Client: The target is a Chloroflexota transcription regulator, an AsnC/Lrp ligand binding domain-containing protein: MKAYVLVVANPGATKAVYAALSEVKGVTACHEVMGPYDIVAEIDVEDLADVPPILSDHIRTIPGVESTTSLVTFPE

The starting antibody Fv, with each chain numbered sequentially, is: VH: EVQLLESGGGLVQPGGSLRLSCAASGFTSGDYMMHWVRQAPGKGLEWVSSISNDGSKTYYNYKVKGRFTISRDNSKNTLYLQMNSLRAEDTAVYYCARDEKYYIDIWGQGTMVTVSS VL: DIQMTQSPSSVSASVGDRVTITCRASQGISSLLAWYQQKPGKAPKLLIYAASSLQSGVPSRFSGSGSGTDFTLTISSLQPEDFATYYCQQDLLWPLTFGQGTRLEIK

Folding the sequences together gives this model.
């Protein structure tokens, strides 16, 4: 199943945050974007219960991450 | 039945090259991320390299980055590892492995690579 | 990199014993941990995925538990065919990393 994480990076930190997101195996796609967010990351997980710990332990701890907003796809 | 079969191992001198192949059968390998994992004689398991299902992203252990190249040909259901500038520390059994998202569910039987000084 | 440390390095036990092997991650990995069994001269075989889920075809005497950094593999009643080396592996961050292995000897 998939979740999309919308990341706001601190000024000047977008490239470093993008690189650190590439270290997360479950991050299947990562895009710098225009608009109110700086990066959109696609996360593929076996269980939705795995999303919050990945966010708190491995994404929000990246230097330069200001905030994250998660969008979870509806089940099929 | 689902199988992975490695080939291309052998004896090679330091600085030499080998190309490993892994033939997948019983499933469509292009649906899966694939790995190479190695095991030196009498030692534990060490991840070597991975490639995404469509081949667009590749990942390498720092010990092999710049020397090894992972690739795949999904029309042939085959995974490859090109190993250049081989060193004695690269001596190991090399396993091909299928990723089921967050774990390896299928391993090949392995192919032995010996780099003698 | 996430270092995976297994304990003990080896264990000797009798048929019928309960055996516990632990694995510690140097940072939190949620439940993204797998256990593999490897018999001498053979490829590894998946036992447990997602810390506690039993792979199809694996005997129910095997179980896994844990989350975060501390994980346990338990064999509830040891059988002679369980002689093997057991590896844990984290699957959250590149590089993927394995524990150093625990060798289980049957008496």
């Amino acid at each position: 199943m998939k979740a999309y994480v919308l990341v706001v990076a601190n000024p000047g930190a977008t490239k470093a945050v993008y690189a650190a997101l590439s270290e997360v195996k479950g991050v299947t796609a990562c895009h710098e974007v225009m608009g109110p967010y700086d990066i959109v990351a696609e996360i593929d997980v076996e269980d939705l219960a795995d999303v919050p710990p990945i966010l708190s332990d491995h994404i929000r701890t990246i230097p330069g991450v200001e905030s994250t907003t998660s969008l979870v796809t509806f089940p099929e | 039945e689902v199988q992975l079969l490695e080939s291309g191992g052998g004896l090679v001198q330091p600085g030499g090259s080998l190309r490993l192949s892994c033939a997948a059968s019983g499933f469509t390998s292009g649906d899966y991320m694939m790995h190479w994992v190695r095991q030196a004689p009498g030692k534990g398991l060490e991840w070597v390299s991975s490639i995404s299902n469509d081949g667009s992203k590749t990942y390498y252990n720092y010990k092999v980055k710049g020397r090894f190249t992972i690739s795949r040909d999904n029309s042939k259901n085959t995974l490859y590892l090109q190993m250049n500038s081989l060193r004695a520390e690269d001596t190991a059994v090399y396993y091909c492995a299928r990723d089921e998202k967050y774990y390896i569910d299928i391993w090949g039987q392995g192919t032995m690579v010996t780099v003698s000084s | 990199d996430i270092q995976m440390t297994q304990s003990p390095s080896s264990v000797s036990a009798s048929v019928g014993d309960r055996v516990t092997i632990t694995c510690r991650a140097s940072q939190g990995i949620s439940s993204l941990l797998a256990w593999y069994q490897q018999k001498p001269g053979k490829a590894p075989k998946l036992l447990i995925y997602a810390a506690s889920s039993l792979q199809s075809g694996v005997p129910s005497r095997f179980s896994g538990s844990g989350s975060g950094t501390d994980f346990t593999l338990t064999i509830s009643s040891l059988q002679p065919e369980d002689f093997a080396t057991y590896y844990c592996q984290q699957d959250l961050l590149w590089p993927l990393t394995f524990g150093q292995g625990t060798r289980l000897e049957i008496k």

Consultant: All the structures and effects here are model predictions, and none has been checked by experiment.

Client: What does light L32F + D91L do?

Consultant: The pair is predicted to diminish binding. In the parent sequence, light L32 grazes target D50 and I54, while light D91 forms a salt bridge with target K25. The variant has no reliable pose. Losing the charge pair is a plausible cause, but the swaps aren't separated.

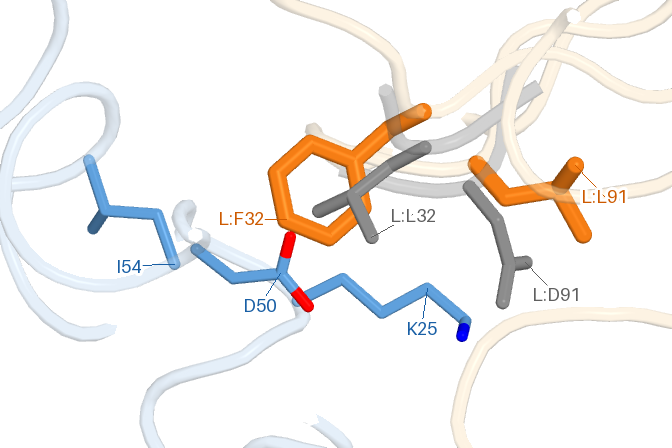
Light L32F + D91L near target K25, D50 and I54, with old side chains gray, new ones orange and target residues blue. Here and below, any dashes link polar atoms that lie close in one sampled model; the text follows the consensus of the predictions, so the two can differ.

Client: How about heavy N53A, in CDR-H2?

Consultant: Predicted affinity is about the same. Neither asparagine nor alanine keeps a contact with the target, and the swap isn't adopted.

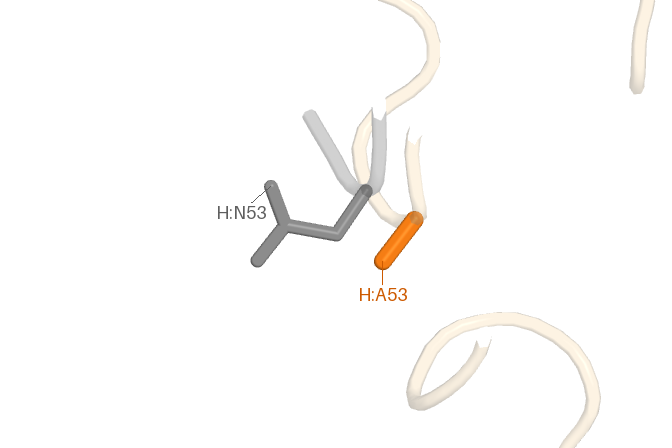
Heavy N53A, with no target residue close enough to draw.

Client: And heavy Y59E, in the same loop?

Consultant: This swap is predicted to boost binding, and it joins the parent sequence. Neither residue touches the target steadily, so the effect may be indirect. The pose shifts: heavy K101 gains a salt bridge to target E46, and heavy Y102 trades packing on target V45 for V51 and L55. Backbone hydrogen bonds from heavy K101 to target K25 and light G28 to target H58 disappear.

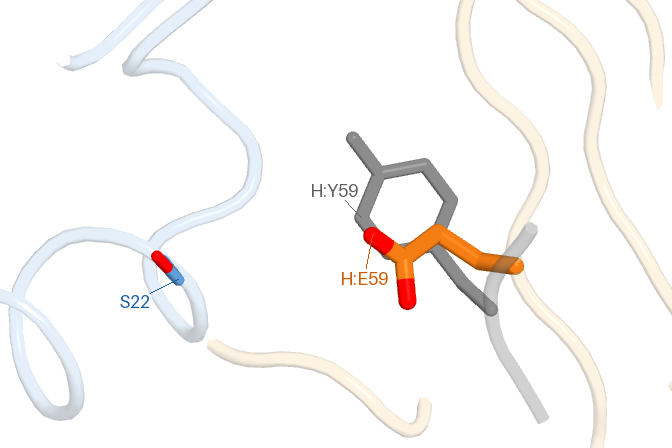
Heavy Y59E with target S22.

Client: What happens with light S53Q, in CDR-L2?

Consultant: Predicted binding hardly changes, so serine stays. It only brushes target D50, and glutamine makes no lasting contact, suggesting that this touch matters little.

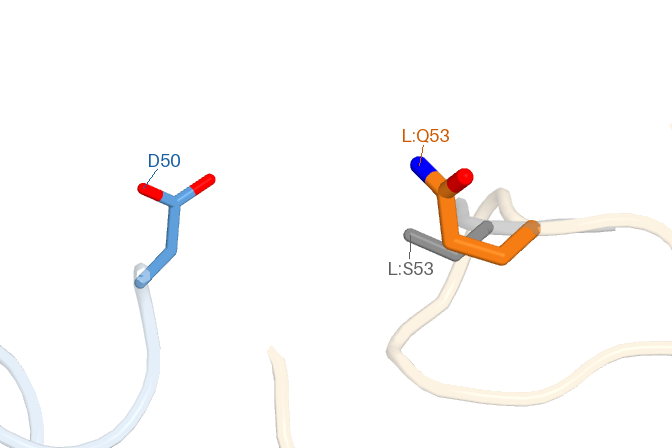
Light S53Q with target D50.

Client: What about light L92T, in CDR-L3?

Consultant: Predicted affinity is much lower. The backbone hydrogen bond with target K25 survives, but threonine hydrogen-bonds to target H58 where leucine packs against it. The pose moves, and the heavy chain loses its salt bridge to target E46 and packing on V51 and L55. A small polar side chain seems a poor substitute here.

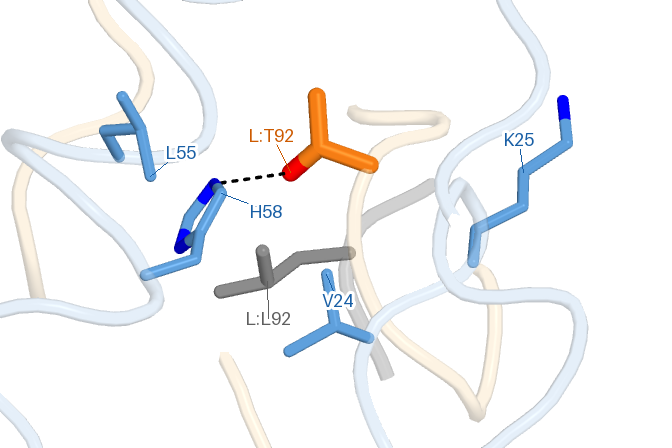
Light L92T among target V24, K25, L55 and H58.

Client: How does light S30I, in CDR-L1, fare?

Consultant: It is predicted to diminish binding sharply. Serine just grazes target I54, whereas isoleucine rests against P53 and I54. However, heavy K101 loses its bridge to target E46, and heavy Y102 exchanges target V51 and L55 for V45. Those changes may outweigh the local hydrophobic gain.

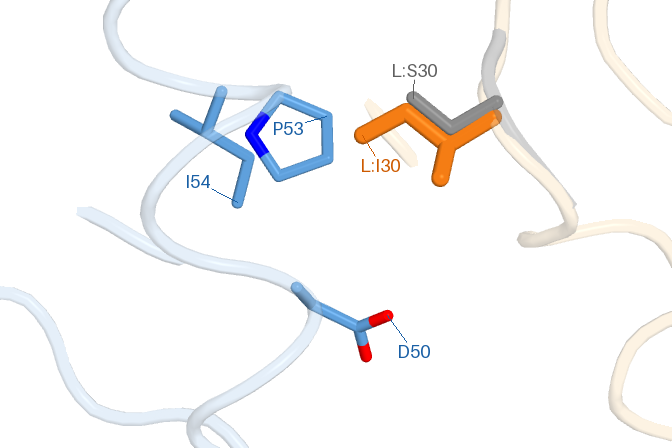
Light S30I near target D50, P53 and I54, with the old binder laid onto the new pose.

Client: And heavy K101R, in CDR-H3?

Consultant: Predicted affinity stays level, and lysine remains. It lies against target D44 and pairs with E46, while arginine packs and forms salt bridges with both. Either positive side chain appears to suit this acidic patch.

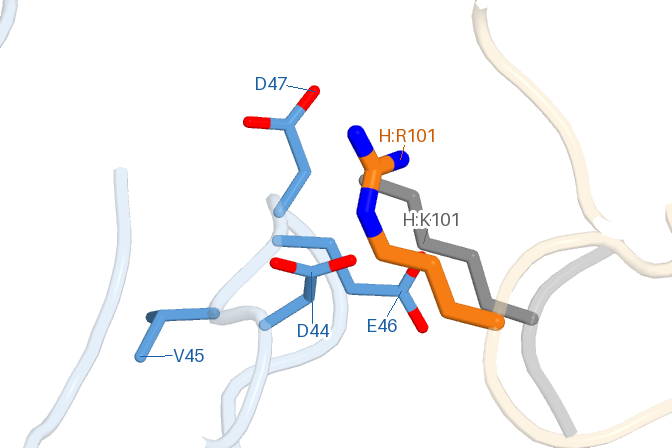
Heavy K101R beside target D44, V45, E46 and D47.

Client: What does the framework swap light Y49V do?

Consultant: It is predicted to diminish binding greatly. Tyrosine leans on target L48, and with valine the complex can't be placed confidently. Valine may be too short to reach the target.

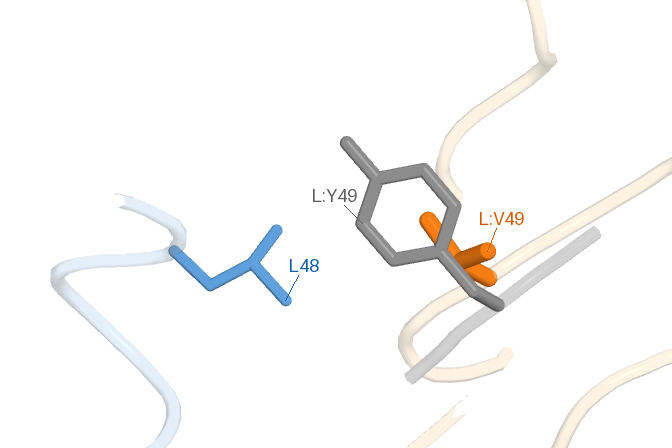
Light Y49V near target L48, with the variant laid onto the earlier design's pose.

Client: How about light D91S, in CDR-L3?

Consultant: Predicted affinity is far lower, and no dependable pose emerges. Aspartate packs against target K25 and balances its charge, which neutral serine cannot do. This single swap points to that salt bridge as an anchor.

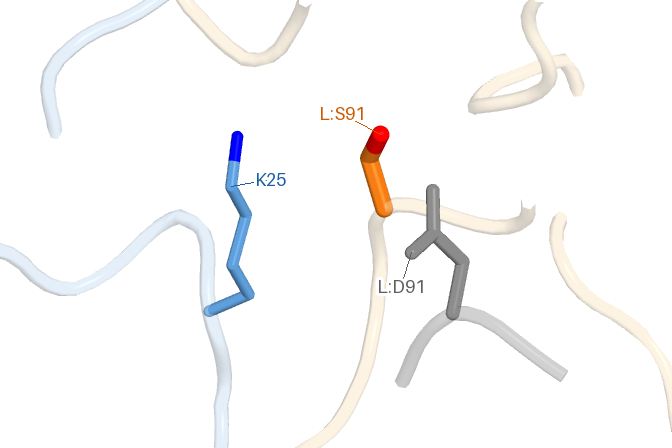
Light D91S with target K25.

Client: What comes of light G28R + S30I, both in CDR-L1?

Consultant: This design has much lower predicted affinity. Where glycine has no stable contact, light R28 makes a salt bridge to target D57 and a backbone hydrogen bond to H58. Light I30 again covers target P53 and I54. As with light S30I alone, the heavy chain loses its E46 bridge and its V51 and L55 packing on the target, and the additions apparently don't compensate.

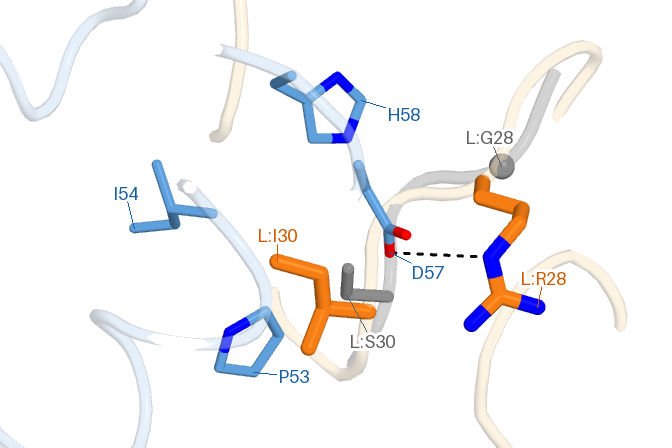
Light G28R + S30I near target P53, I54, D57 and H58, with the old binder laid onto the new pose.

Client: And light L93N, in CDR-L3?

Consultant: Predicted binding is essentially unchanged, so leucine stays. It contacts target E23 and V24, while asparagine keeps only E23. The heavy K101 bridge to target E46 also goes, as does packing on target L48 by heavy Y103 and light Y49. The contacts don't explain why this costs so little.

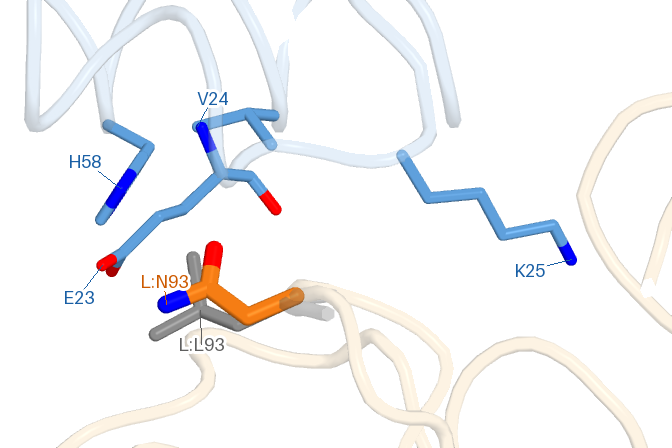
Light L93N with target E23, V24, K25 and H58.

Client: What about light L93H?

Consultant: Here predicted affinity is lower. Histidine keeps the packing on target V24, adds H58, and hydrogen-bonds to both H58 and the E23 backbone. The heavy chain loses interactions with target E46, L48 and V51, but similar losses are tolerated with asparagine, so the cause is uncertain.

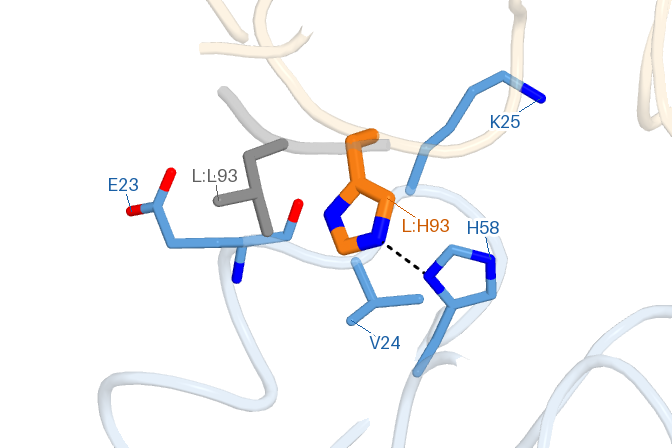
Light L93H with target E23, V24, K25 and H58.

Client: How does heavy Y102A + light D91Y turn out?

Consultant: Together they are predicted to diminish binding severely, leaving no trustworthy pose. Heavy Y102, in CDR-H3, hydrogen-bonds to the target D44 backbone and nestles against L48, V51 and L55. Alanine removes that ring, while light D91Y removes a charge partner of target K25. The share due to each is unknown.

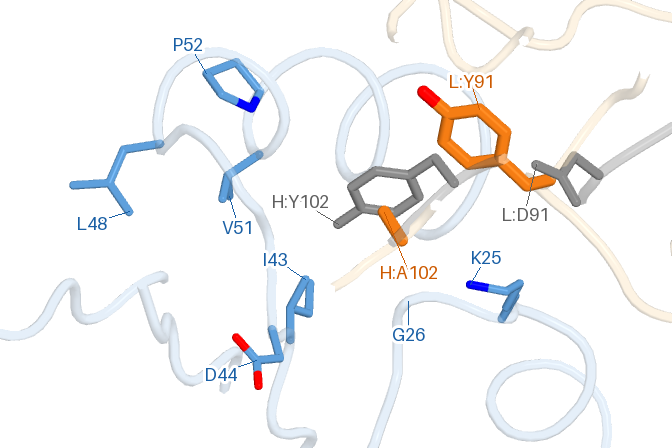
Heavy Y102A + light D91Y amid target residues including K25, D44, L48 and V51.

Client: And light L92D?

Consultant: Predicted affinity is far lower, with no confident placement of the antibody. Leucine's packing on target H58 probably suits a nonpolar side chain, which would fit the threonine result too.

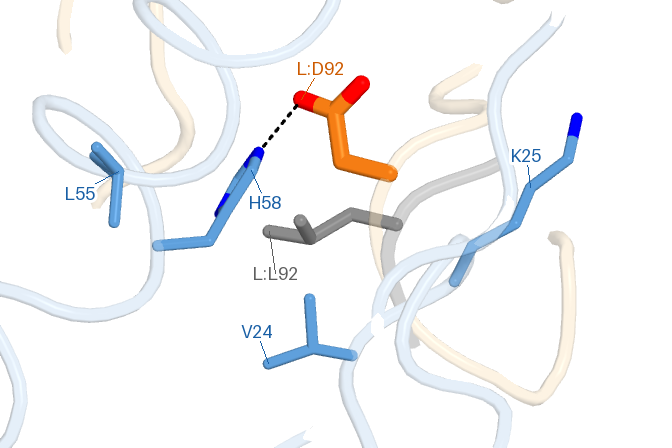
Light L92D among target V24, K25, L55 and H58.

Client: What happens with light S30I + Y49H?

Consultant: The combination is predicted to boost binding, and both swaps enter the parent sequence. Light I30 packs against target P53 and I54, and light H49 replaces tyrosine's contact on target L48 with a hydrogen bond to E46. In the shifted pose, heavy Y102 hydrogen-bonds to the target D44 side chain and the M1 and V45 backbones, giving up the D44 backbone and V51. Heavy K101 loses its bridge to target E46. Since light S30I alone fares badly, histidine seems to change its context, though light Y49H isn't examined alone.

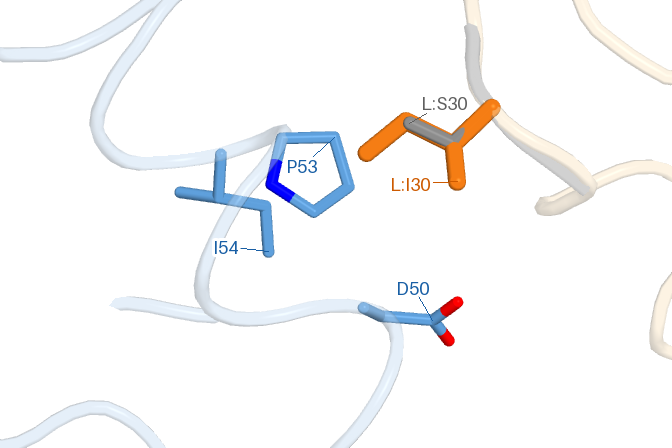
Light S30I near target D50, P53 and I54, with the old binder laid onto the new pose.

Client: What does light G28R do on this parent sequence?

Consultant: It is predicted to diminish binding markedly. Arginine keeps glycine's backbone hydrogen bond to target H58 and adds packing and a salt bridge at D57. Meanwhile heavy Y102 loses its hold on target M1 and D44, which may matter more.

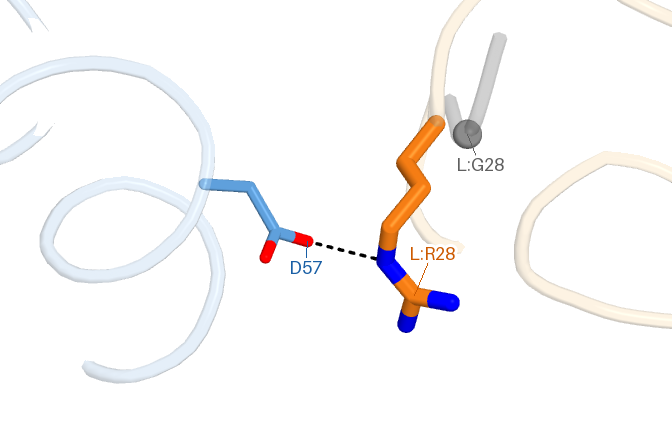
Light G28R with target D57.

Client: How about heavy E100D, in CDR-H3?

Consultant: Predicted affinity is higher, and the swap is carried forward. Aspartate keeps the charge on a shorter side chain, but neither residue contacts the target consistently. Heavy Y102 loses its hydrogen bond to the target V45 backbone, so the contacts don't account for the gain.

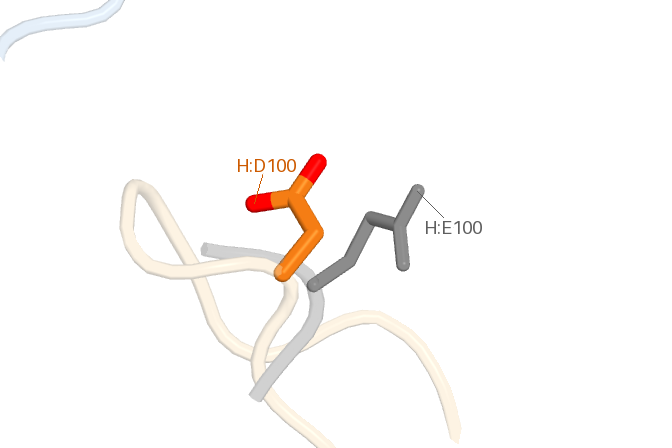
Heavy E100D, with no target residue close enough to draw.

Client: And heavy Y103L + light L93R?

Consultant: This design's predicted affinity is much lower. Heavy Y103, in CDR-H3, skims target K25 and E46, while leucine has no persistent contact. Light R93 exchanges packing on target V24 for a salt bridge to E23 and a hydrogen bond to H58. The pose shifts and heavy Y102 again loses target M1 and D44, a possible cause that can't be assigned to either swap.

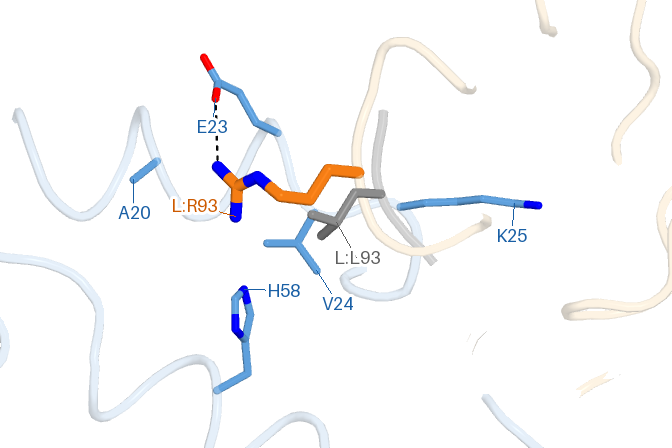
Light L93R near target A20, E23, V24, K25 and H58.

Client: Which design is best overall?

Consultant: The one carrying heavy Y59E + E100D and light S30I + Y49H. Its predicted affinity is far higher than the starting design's, and its interface is modelled with confidence: VH: EVQLLESGGGLVQPGGSLRLSCAASGFTSGDYMMHWVRQAPGKGLEWVSSISNDGSKTEYNYKVKGRFTISRDNSKNTLYLQMNSLRAEDTAVYYCARDDKYYIDIWGQGTMVTVSS VL: DIQMTQSPSSVSASVGDRVTITCRASQGIISLLAWYQQKPGKAPKLLIHAASSLQSGVPSRFSGSGSGTDFTLTISSLQPEDFATYYCQQDLLWPLTFGQGTRLEIK

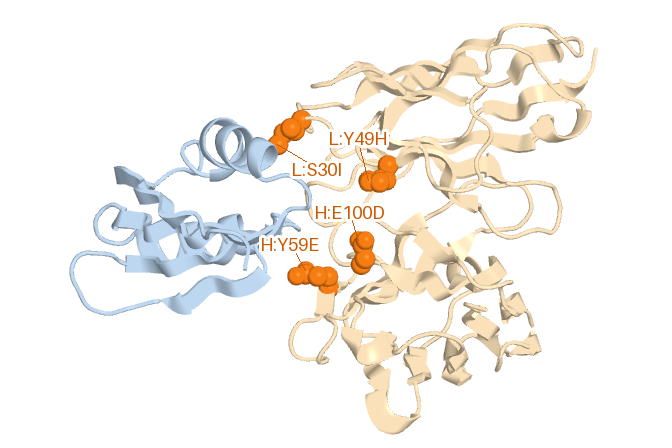
The whole final complex, with the target pale blue, the binder pale orange and side chains that differ from the start as orange spheres.

Client: So what does this target want from a binder?

Consultant: The predictions favor acids around target K25, supplied by light D91 and heavy D99. Nearby, light L92 and W94 make backbone hydrogen bonds to target K25 and E23, with the nonpolar leucine against H58 and the tryptophan ring against E23 and K25. The target's D44 to E46 stretch suits a positive residue at heavy 101 and a tyrosine at heavy 102 that both packs and hydrogen-bonds. Hydrophobic light I30 on target P53 and I54 is favored only alongside light H49, which bonds to target E46.

They disfavor removing the acid at light 91, threonine or aspartate at light 92, valine at light 49, histidine at light 93 and arginine at light 28. Extra light-chain contacts often come with lower predicted affinity when heavy Y102 loses its own, so judge each swap across the whole interface.